The target is a carboxymuconolactone decarboxylase family protein from a Chloroflexota bacterium. Its site is a largely helical surface, with a loop near the N-terminus, where hydrophobic side chains lie among many acidic ones.

Target sequence: MTQQTEEESPIRALLGDVAPRLADLTEEVVVDQLWEHEGGISKRDRSFMTVATLTALYRTEQLRAHIGMALENGVTREEIGEIITHMAAYAGWPCAVNAAIVAGEVYEELDG

Starting binder, a nanobody: QVQLQESGGGLVQAGGSLRLSCAASGRTLINYIVGWFRQAPGKEREFVAAVIVREGYTYNADSVKGRFTISRDNAKNTVSLQMNSLKPEDTAVYYCAAVKEYKMYSKKWSYWGQGTQVTVSS

Predicted starting complex, target first:
């Protein structure tokens, strides 16, 4: 069978048992209405803000995902380093060091 | 690119156990979410279980909760599904699937194995 199916996406597999409405809203709002919205700010700009926010809030797991997404959206590794460095001044040194370690791990995975 | 190959399927009597394995080649699974799906004849493919390989967090569908356990073995680059207390309703082709953790918001899984048949007789 080669058709596109409506089977559970990764996020629904992770959330669907515990918080099915959160899984639904994540796909409907975060993915479809926020990230896929054309106009306003670009996906690149959204990734800048998201990486900065997740750095500041010490959200390691989501940060790992969003550093990878940022790279796909055209944010460079140099720019990610600059985002993290900037946030050290405004959100605290420990969260910036954590974010830099997470970024390094993402780069190692991508580099093989 | 990661290539996935399932193994461990077969015929088993109701109440029995079976252990499926999903072996990956090409890339280590440490940076992936790996899931098991199954498709019974005439039914849509359904989610069974998933693991975030790096952290070891696992998730199970209600229909298999308490009976199936997904696990990882990073040294062997495999993810396994231990299936206990099998019922005839568990008869299906079982597939493993993978997506990079940083693509968890994708609506689709990126890589699929070819499937392994599990048949539970009464």
């Amino acid at each position: 069978m080669t058709q596109q199916t409506e089977e559970e996406s990764p996020i629904r597999a992770l959330l669907g048992d515990v918080a099915p409405r959160l899984a639904d809203l994540t796909e409907e709002v975060v993915v479809d209405q926020l990230w896929e919205h054309e106009g306003g700010i670009s996906k690149r700009d959204r990734s800048f803000m998201t990486v900065a926010t997740l750095t500041a809030l010490y959200r390691t797991e989501q940060l790992r995902a969003h550093i990878g997404m940022a790279l796909e959206n055209g944010v460079t590794r140099e720019e990610i380093g600059e985002i993290i460095t900037h946030m050290a001044a405004y959100a605290g040194w420990p969260c910036a060091v954590n974010a830099a370690i997470v970024a390094g791990e993402v780069y190692e995975e991508l580099d093989g | 690119q990661v290539q996935l190959q399932e193994s461990g399927g077969g015929l088993v009597q109701a109440g029995g156990s079976l252990r499926l394995s999903c072996a990956a080649s090409g890339r280590t699974l440490i940076n992936y979410i790996v899931g098991w799906f199954r498709q019974a004849p005439g039914k849509e493919r359904e989610f069974v279980a998933a693991v975030i390989v790096r952290e070891g967090y696992t998730y199970n569908a209600d229909s298999v909760k308490g009976r199936f356990t997904i696990s990882r073995d990073n040294a062997k680059n495999t993810v396994s599904l231990q299936m206990n207390s099998l019922k005839p309703e568990d008869t299906a082709v079982y597939y493993c699937a993978a997506v990079k953790e940083y693509k968890m918001y994708s609506k689709k899984w990126s890589y699929w194995g070819q499937g392994t048949q599990v048949t539970v007789s009464s």

All structures and binding effects here are computed, so however reasonable they look, none is a measurement. Numbering runs sequentially along each chain, without an antibody scheme. Each step makes substitutions in the parent, the best binder so far.

Step 1. Binder Tyr57 has no steady contact, Lys107 forms a salt bridge with target Asp32, and Lys108 rests on target Gln4. Does Tyr57Arg/Lys107Arg/Lys108Ala strengthen or weaken the complex?

Result: It is predicted to do neither, and the parent stays. Arg107 keeps the bridge and also lies against target Glu27, Arg57 finds no steady partner, and Ala108 only grazes target Pro10. Small gains and losses may cancel.

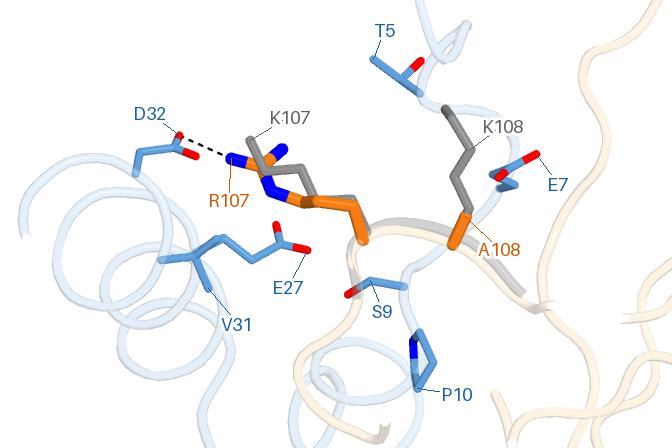
Lys107Arg and Lys108Ala near target Pro10, Glu27 and Asp32, with old side chains gray, new ones orange and target residues blue. Here and below, any dashes link polar atoms that lie close in one sampled model; only those that persist from model to model count as bonds in the text.

Step 2. In CDR3, Glu101 has no steady partner, Tyr102 packs against target Ala65, Gly68 and Leu110, and Met104 shares a backbone hydrogen bond with target Ile11. Is Glu101Arg/Tyr102Ser/Met104Ile worse at binding than the parent?

Result: No, it is predicted to be better, and it becomes the parent. Arg101 hydrogen-bonds to the backbone of target Glu61, Ser102 to target Glu72, and Ile104 packs against target Ile11. Binder Tyr57 now reaches Glu61 too. Trading an acid for a base plausibly suits this acidic surface, though no substitution can be credited alone.

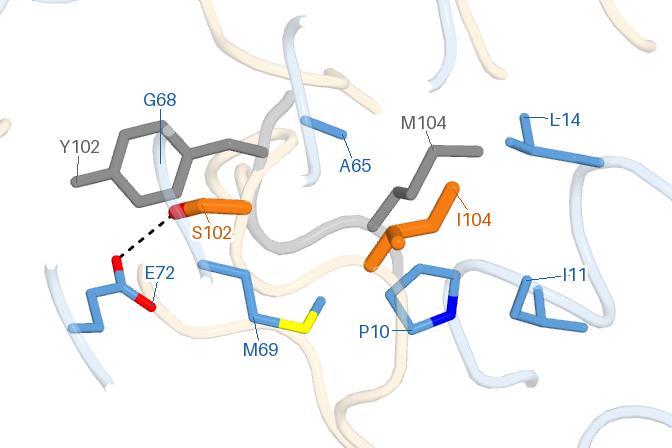
Tyr102Ser and Met104Ile with target Ile11, Gly68, Met69 and Glu72.

Step 3. Besides those contacts of Tyr57 and Ile104, binder Tyr105 nestles among target Ile11, Val30, Val31, Trp35, His66 and Met69. How does Tyr57Val/Ile104Pro/Tyr105Asn affect recognition?

Result: Predicted recognition suffers badly, so the parent stays. Val57 loses target Glu61, Pro104 moves to target Ala65, His66 and Met69, and Asn105 keeps only part of the tyrosine's contacts. A small polar side chain probably fills this hydrophobic pocket poorly, although the other substitutions may contribute.

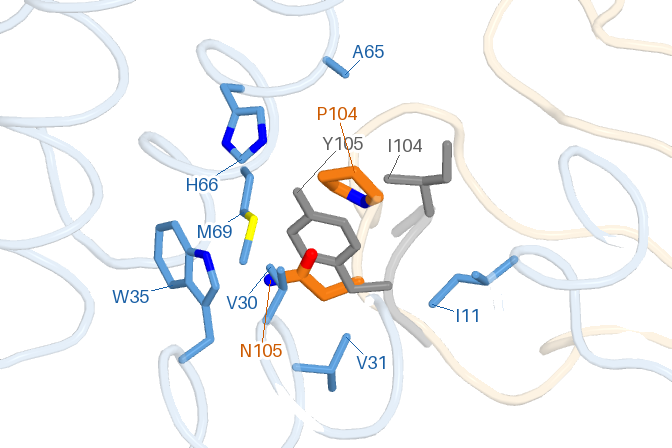
Tyr105Asn and Ile104Pro with target Ile11, Val31, Trp35, His66 and Met69.

Step 4. Binder Ile30 grazes target Glu109, Tyr57 hydrogen-bonds to target Glu61, and Lys107 touches target Glu27 while pairing with Asp32. Would Ile30Asn/Tyr57Arg/Lys107Arg disrupt binding?

Result: No, predicted binding is greatly enhanced, and this is the new parent. Asn30 settles against Glu109, Arg57 forms a salt bridge with Glu61, and Arg107 bridges both Glu27 and Asp32. Binder Arg54 also pairs with target Glu105. Charge matching is a likely reason. The same arginine substitutions brought no net gain in step 1, so the parent or the accompanying substitution seems to matter.

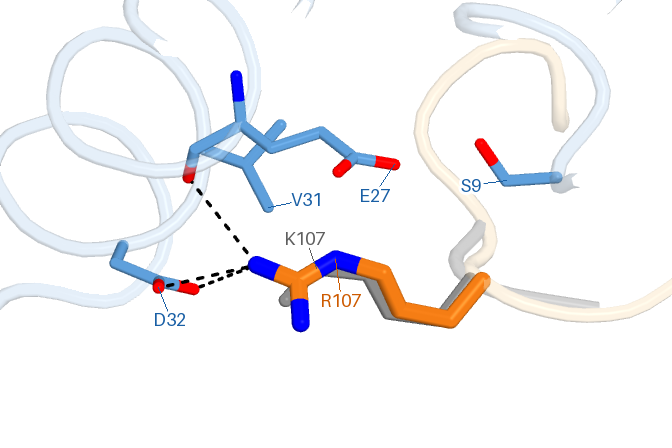
Lys107Arg with target Glu27, Val31 and Asp32.

Step 5. Binder Arg101 now pairs with target Glu109, while Ser102 hydrogen-bonds to target Glu72 and Lys103 forms a salt bridge with it. Does Arg101Pro/Ser102Ala/Lys103Arg bind more tightly than the parent?

Result: No, far less tightly in the prediction, and it is dropped. Arg103 preserves its salt bridge, but Pro101 and Ala102 offer only nonpolar contact, with target Ala65 and Gly68 respectively. Binder Arg54 also loses target Glu105. The missing polar links probably account for much of the decline.

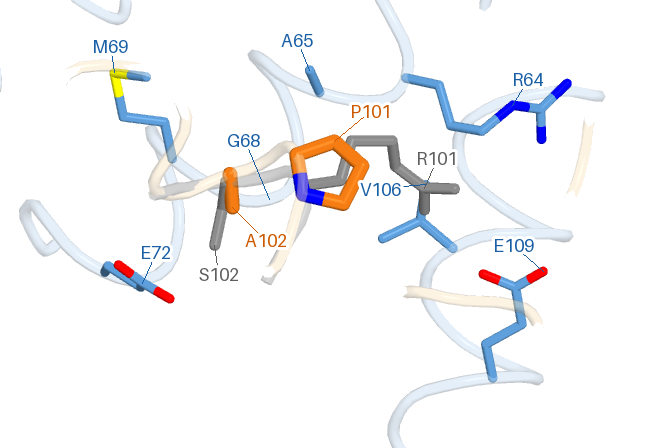
Ser102Ala and Arg101Pro with target Ala65, Gly68, Glu72 and Glu109.

Step 6. Binder Ser102 sits against target Gly68 and Met69 as it bonds to Glu72. Would Ser102Tyr bind more weakly than the parent, or more strongly?

Result: Much more weakly, by prediction, so serine stays. The ring spreads over target Ala65, Gly68, Glu72 and Leu110 without making the hydrogen bond. Elsewhere, binder Asn30 loses target Glu109 and binder Arg54 loses target Glu105. This isolated change suggests that bulk here unsettles neighbouring loops.

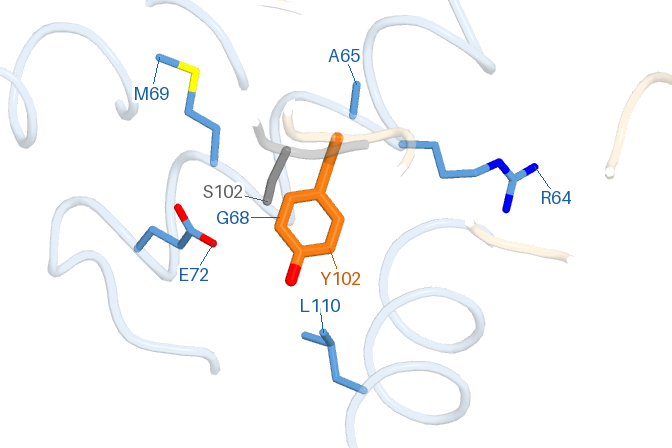
Ser102Tyr with target Ala65, Gly68, Met69, Glu72 and Leu110.

Step 7. Binder Lys108 only brushes target Gln4 and Pro10. Does Lys108Tyr strengthen or weaken the complex?

Result: It weakens the modelled complex greatly and is discarded. Tyr108 packs against target Gln4 and Thr5, but the binder shifts, rearranging its framework contacts with target Glu7 and Glu8. The added contact seems to come at the expense of the overall fit.

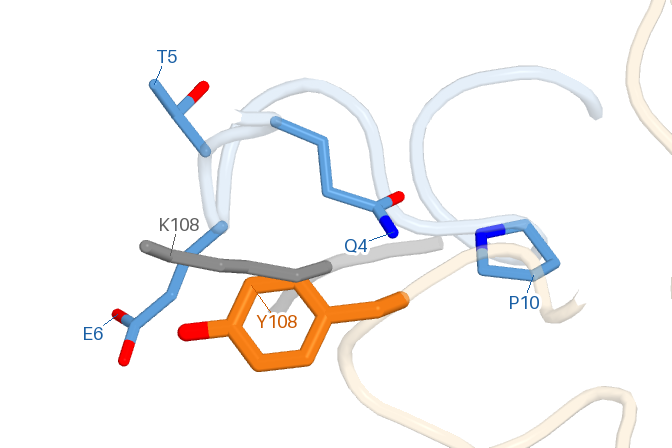
Lys108Tyr with target Gln4, Thr5 and Pro10.

Step 8. Binder Lys103 lies along target Glu72 and pairs with its charge. Is Lys103Asn worse at binding than the parent?

Result: Yes, it is predicted to be far worse, and lysine stays. Asn103 hardly reaches Glu72, and the salt bridges from binder Arg54 to target Glu105 and binder Glu55 to target Arg64 disappear. Asparagine probably lacks both the length and the charge needed here.

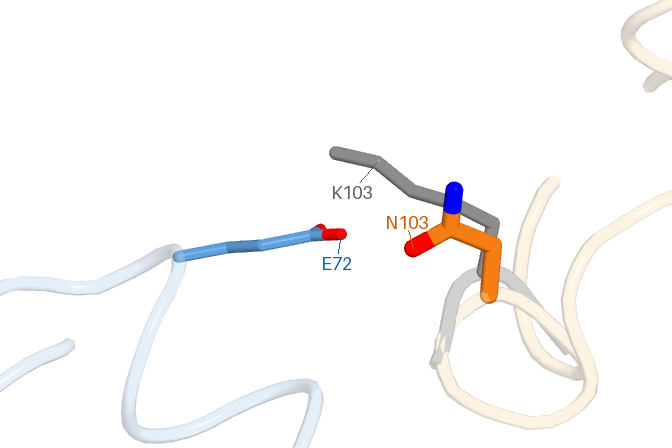
Lys103Asn with target Glu72.

Step 9. Binder Tyr105 occupies the pocket that includes target Val30, Val31 and Trp35. What does Tyr105Lys do to recognition?

Result: Predicted recognition suffers severely, and the parent stays. The variant has no reliable bound arrangement, so its contacts cannot be read. Putting a flexible, charged chain in place of a ring among hydrophobic residues is probably costly.

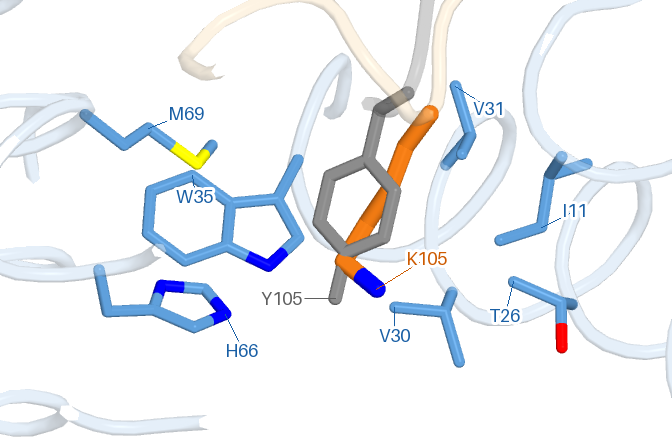
Tyr105Lys with target Ile11, Val30, Val31, Trp35 and Met69.

Step 10. Binder Asn31 skims target Glu109 and Leu110, Ser102 bonds to target Glu72, and Lys108 brushes target Gln4 and Pro10. Would Asn31Asp/Ser102Tyr/Lys108Ala disrupt binding?

Result: Yes, predicted binding is heavily disrupted, so the parent stays. Asp31 puts a negative charge beside Glu109, and Ala108 makes little contact. Tyr102 does hydrogen-bond to Glu72 this time, yet binder Asn30 and Arg54 lose the same contacts as in step 6. Restoring that bond apparently does not rescue this combination.

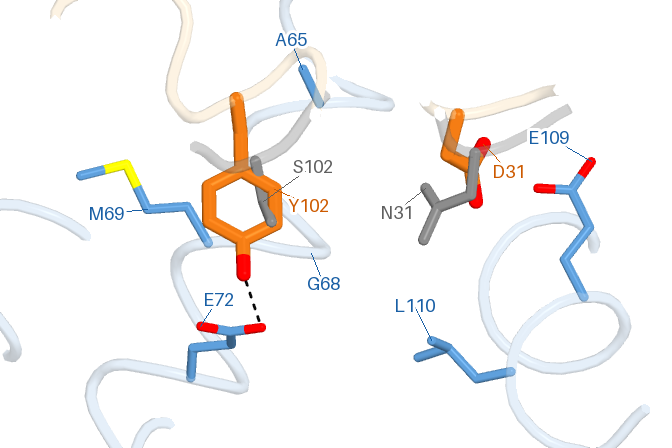
Ser102Tyr and Asn31Asp with target Gly68, Glu72, Glu109 and Leu110.

Step 11. Binder Thr28 grazes target Glu109, Glu55 pairs with target Arg64, and Tyr59 rests on target Leu14. Does Thr28His/Glu55Ser/Tyr59Leu bind more tightly than the parent?

Result: No, it is expected to bind far less tightly and is dropped. Leu59 keeps the Leu14 contact, but neither His28 nor Ser55 has a steady partner. Losing the bridge to Arg64 is a plausible cause, though it is not tested alone.

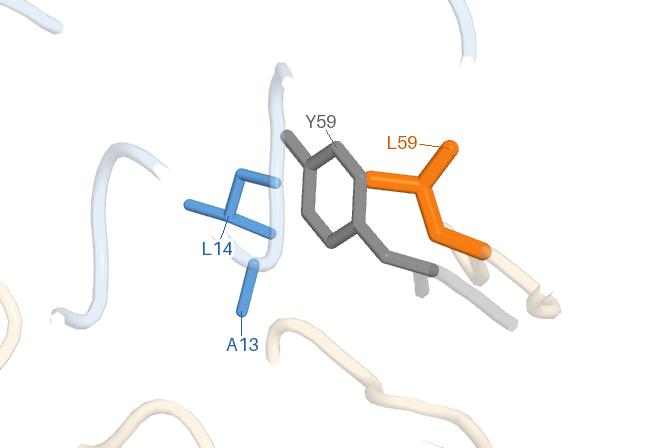
Tyr59Leu with target Ala13 and Leu14.

Step 12. Tyr59, in CDR2, still packs against target Leu14. Would Tyr59Val bind more weakly than the parent, or more strongly?

Result: More strongly, the prediction says, and it becomes the parent. Val59 retains Leu14, while binder Asp62 gains packing and a backbone hydrogen bond with target Asp17. The smaller side chain may let the framework come closer.

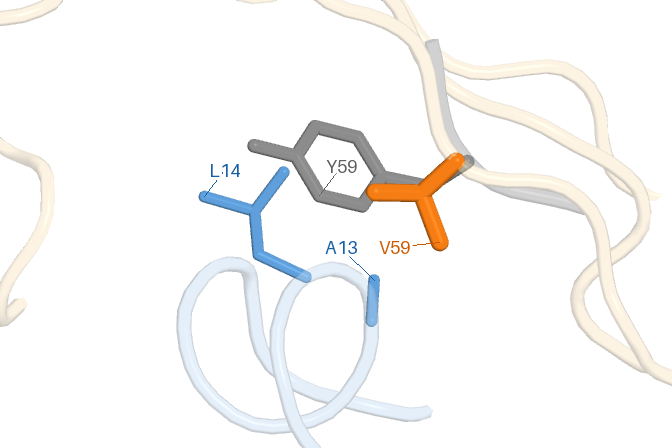
Tyr59Val with target Ala13 and Leu14.

Step 13. Binder Ile52 also lies against target Leu14. Does Ile52Arg strengthen or weaken the complex?

Result: It sharply weakens the predicted complex, so isoleucine stays. Arg52 forms a salt bridge with target Glu61 but leaves Leu14, and binder Tyr105 loses target Trp35. A further charge pair seems poor compensation for that hydrophobic packing.

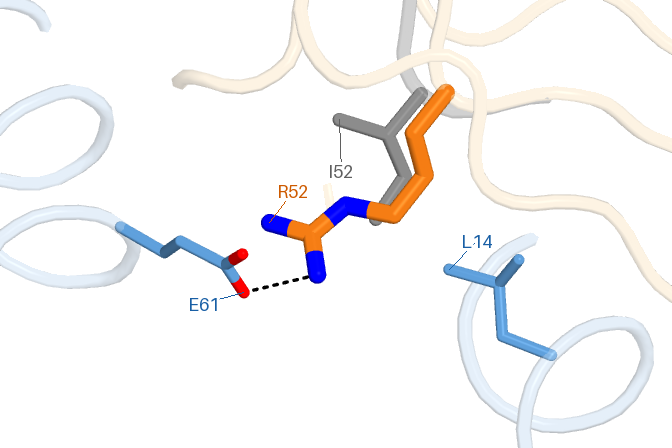
Ile52Arg with target Leu14 and Glu61.

Step 14. Binder Ile33 grazes target Leu14, Arg54 bridges target Glu105 and Glu109, and Tyr105 fills its pocket. Is Ile33Glu/Arg54Lys/Tyr105His worse at binding than the parent?

Result: Yes, far worse by prediction, and it is discarded. No dependable bound structure emerges, so contacts cannot explain the loss. A more polar ring in the pocket would fit the pattern of steps 3 and 9, but any of these substitutions could be responsible.

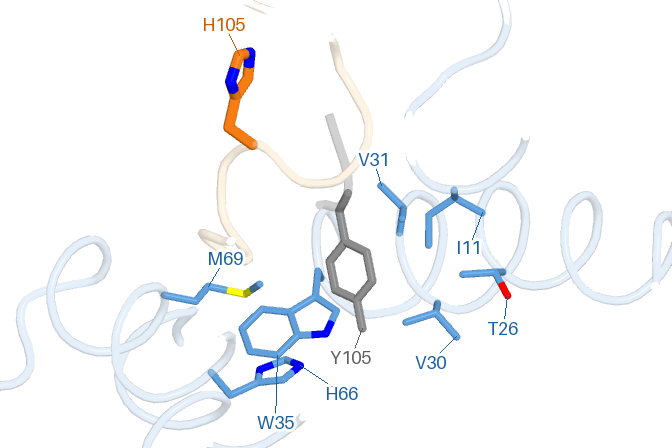
Tyr105His, with the variant laid onto the parent's pose, among target Ile11, Val30, Val31, Trp35 and Met69.

Step 15. Binder Asn30 touches target Glu109, Glu55 pairs with target Arg64, and Ile104 packs against target Ile11 and Leu14. How does Asn30Asp/Glu55Ser/Ile104Thr affect recognition?

Result: Modelled recognition suffers greatly, and the parent stays. Asp30 and Ser55 have no steady contacts, and Thr104 only skims the hydrophobic patch. Repulsion from Glu109, the lost salt bridge and thinner packing may all contribute.

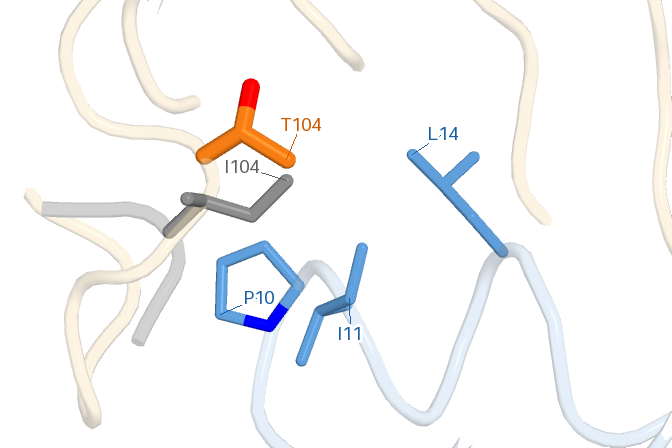
Ile104Thr with target Pro10, Ile11 and Leu14.

Step 16. Binder Lys103 pairs with target Glu72, Ile104 covers target Ile11 and Leu14, and Lys108 brushes target Pro10. Would Lys103Arg/Ile104Leu/Lys108Pro disrupt binding?

Result: Yes, predicted binding is badly disrupted, and the variant is dropped. Each new residue keeps its predecessor's contacts, so these do not explain the loss. The binder does shift, perhaps because proline constrains the CDR3 backbone.

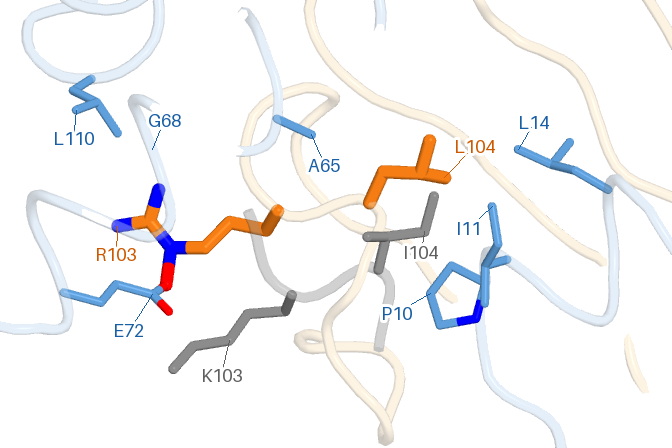
Ile104Leu and Lys103Arg with target Pro10, Ile11, Leu14 and Glu72.

Step 17. Binder Val59 touches target Leu14, Arg101 lies on target Arg64 and Ala65 while pairing with Glu109, and Ser106 skims target Ser9 and Pro10. Does Val59Ile/Arg101Gln/Ser106Arg bind more tightly than the parent?

Result: No, far less tightly in the model, so the parent stays. Contacts at binder positions 59 and 106 are unchanged, but Gln101 merely grazes Ala65. Binder Glu55 and Arg57 also lose their salt bridges. Removing the charge at 101 is a likely contributor, though it is not isolated.

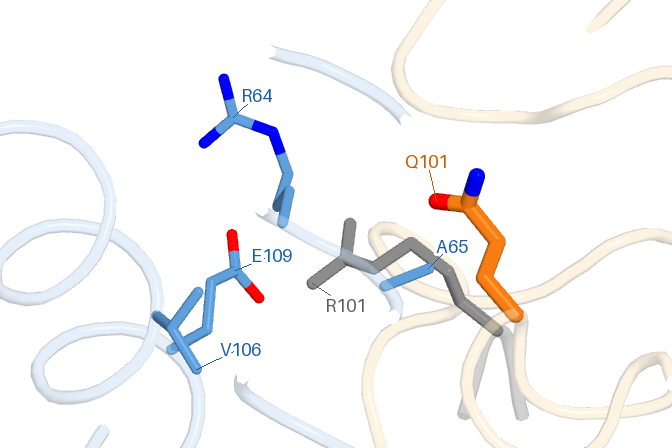
Arg101Gln with target Arg64, Ala65 and Glu109.

The best design overall comes from step 12 and carries Ile30Asn/Tyr57Arg/Tyr59Val/Glu101Arg/Tyr102Ser/Met104Ile/Lys107Arg. It is predicted to bind far better than the starting nanobody, with a confidently modelled interface.

Final sequence: QVQLQESGGGLVQAGGSLRLSCAASGRTLNNYIVGWFRQAPGKEREFVAAVIVREGRTVNADSVKGRFTISRDNAKNTVSLQMNSLKPEDTAVYYCAAVKRSKIYSRKWSYWGQGTQVTVSS

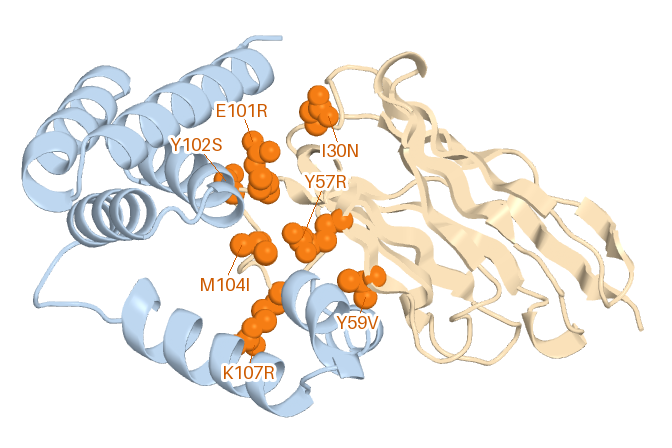
The whole final complex, with the target pale blue, the binder pale orange and side chains that differ from the start as orange spheres.

For this target, the predictions favor a hydrophobic centre. Binder Tyr105 fills the pocket around target Val30, Val31 and Trp35, while binder Ile52, Val59 and Ile104 cover target Leu14. Binder Trp109 holds the target's Glu8 to Pro10 stretch, although it is never varied.

Around that centre they favor matched charges: binder Lys103 for target Glu72, Arg107 for Glu27 and Asp32, Arg57 for Glu61, Arg54 for Glu105 and Glu109, Arg101 for Glu109, and Glu55 for Arg64. Of these, only Lys103 is tested alone. Small side chains are preferred to tyrosine at binder positions 102 and 59, with serine and valine faring best.

The predictions argue against positive charge at binder positions 52 and 105 and against tyrosine at 102 or 108. More tentatively, they disfavor acids at 30 and 31, beside target Glu109, and prolines in CDR3. A new contact appears to help only when the rest of the interface stays in place.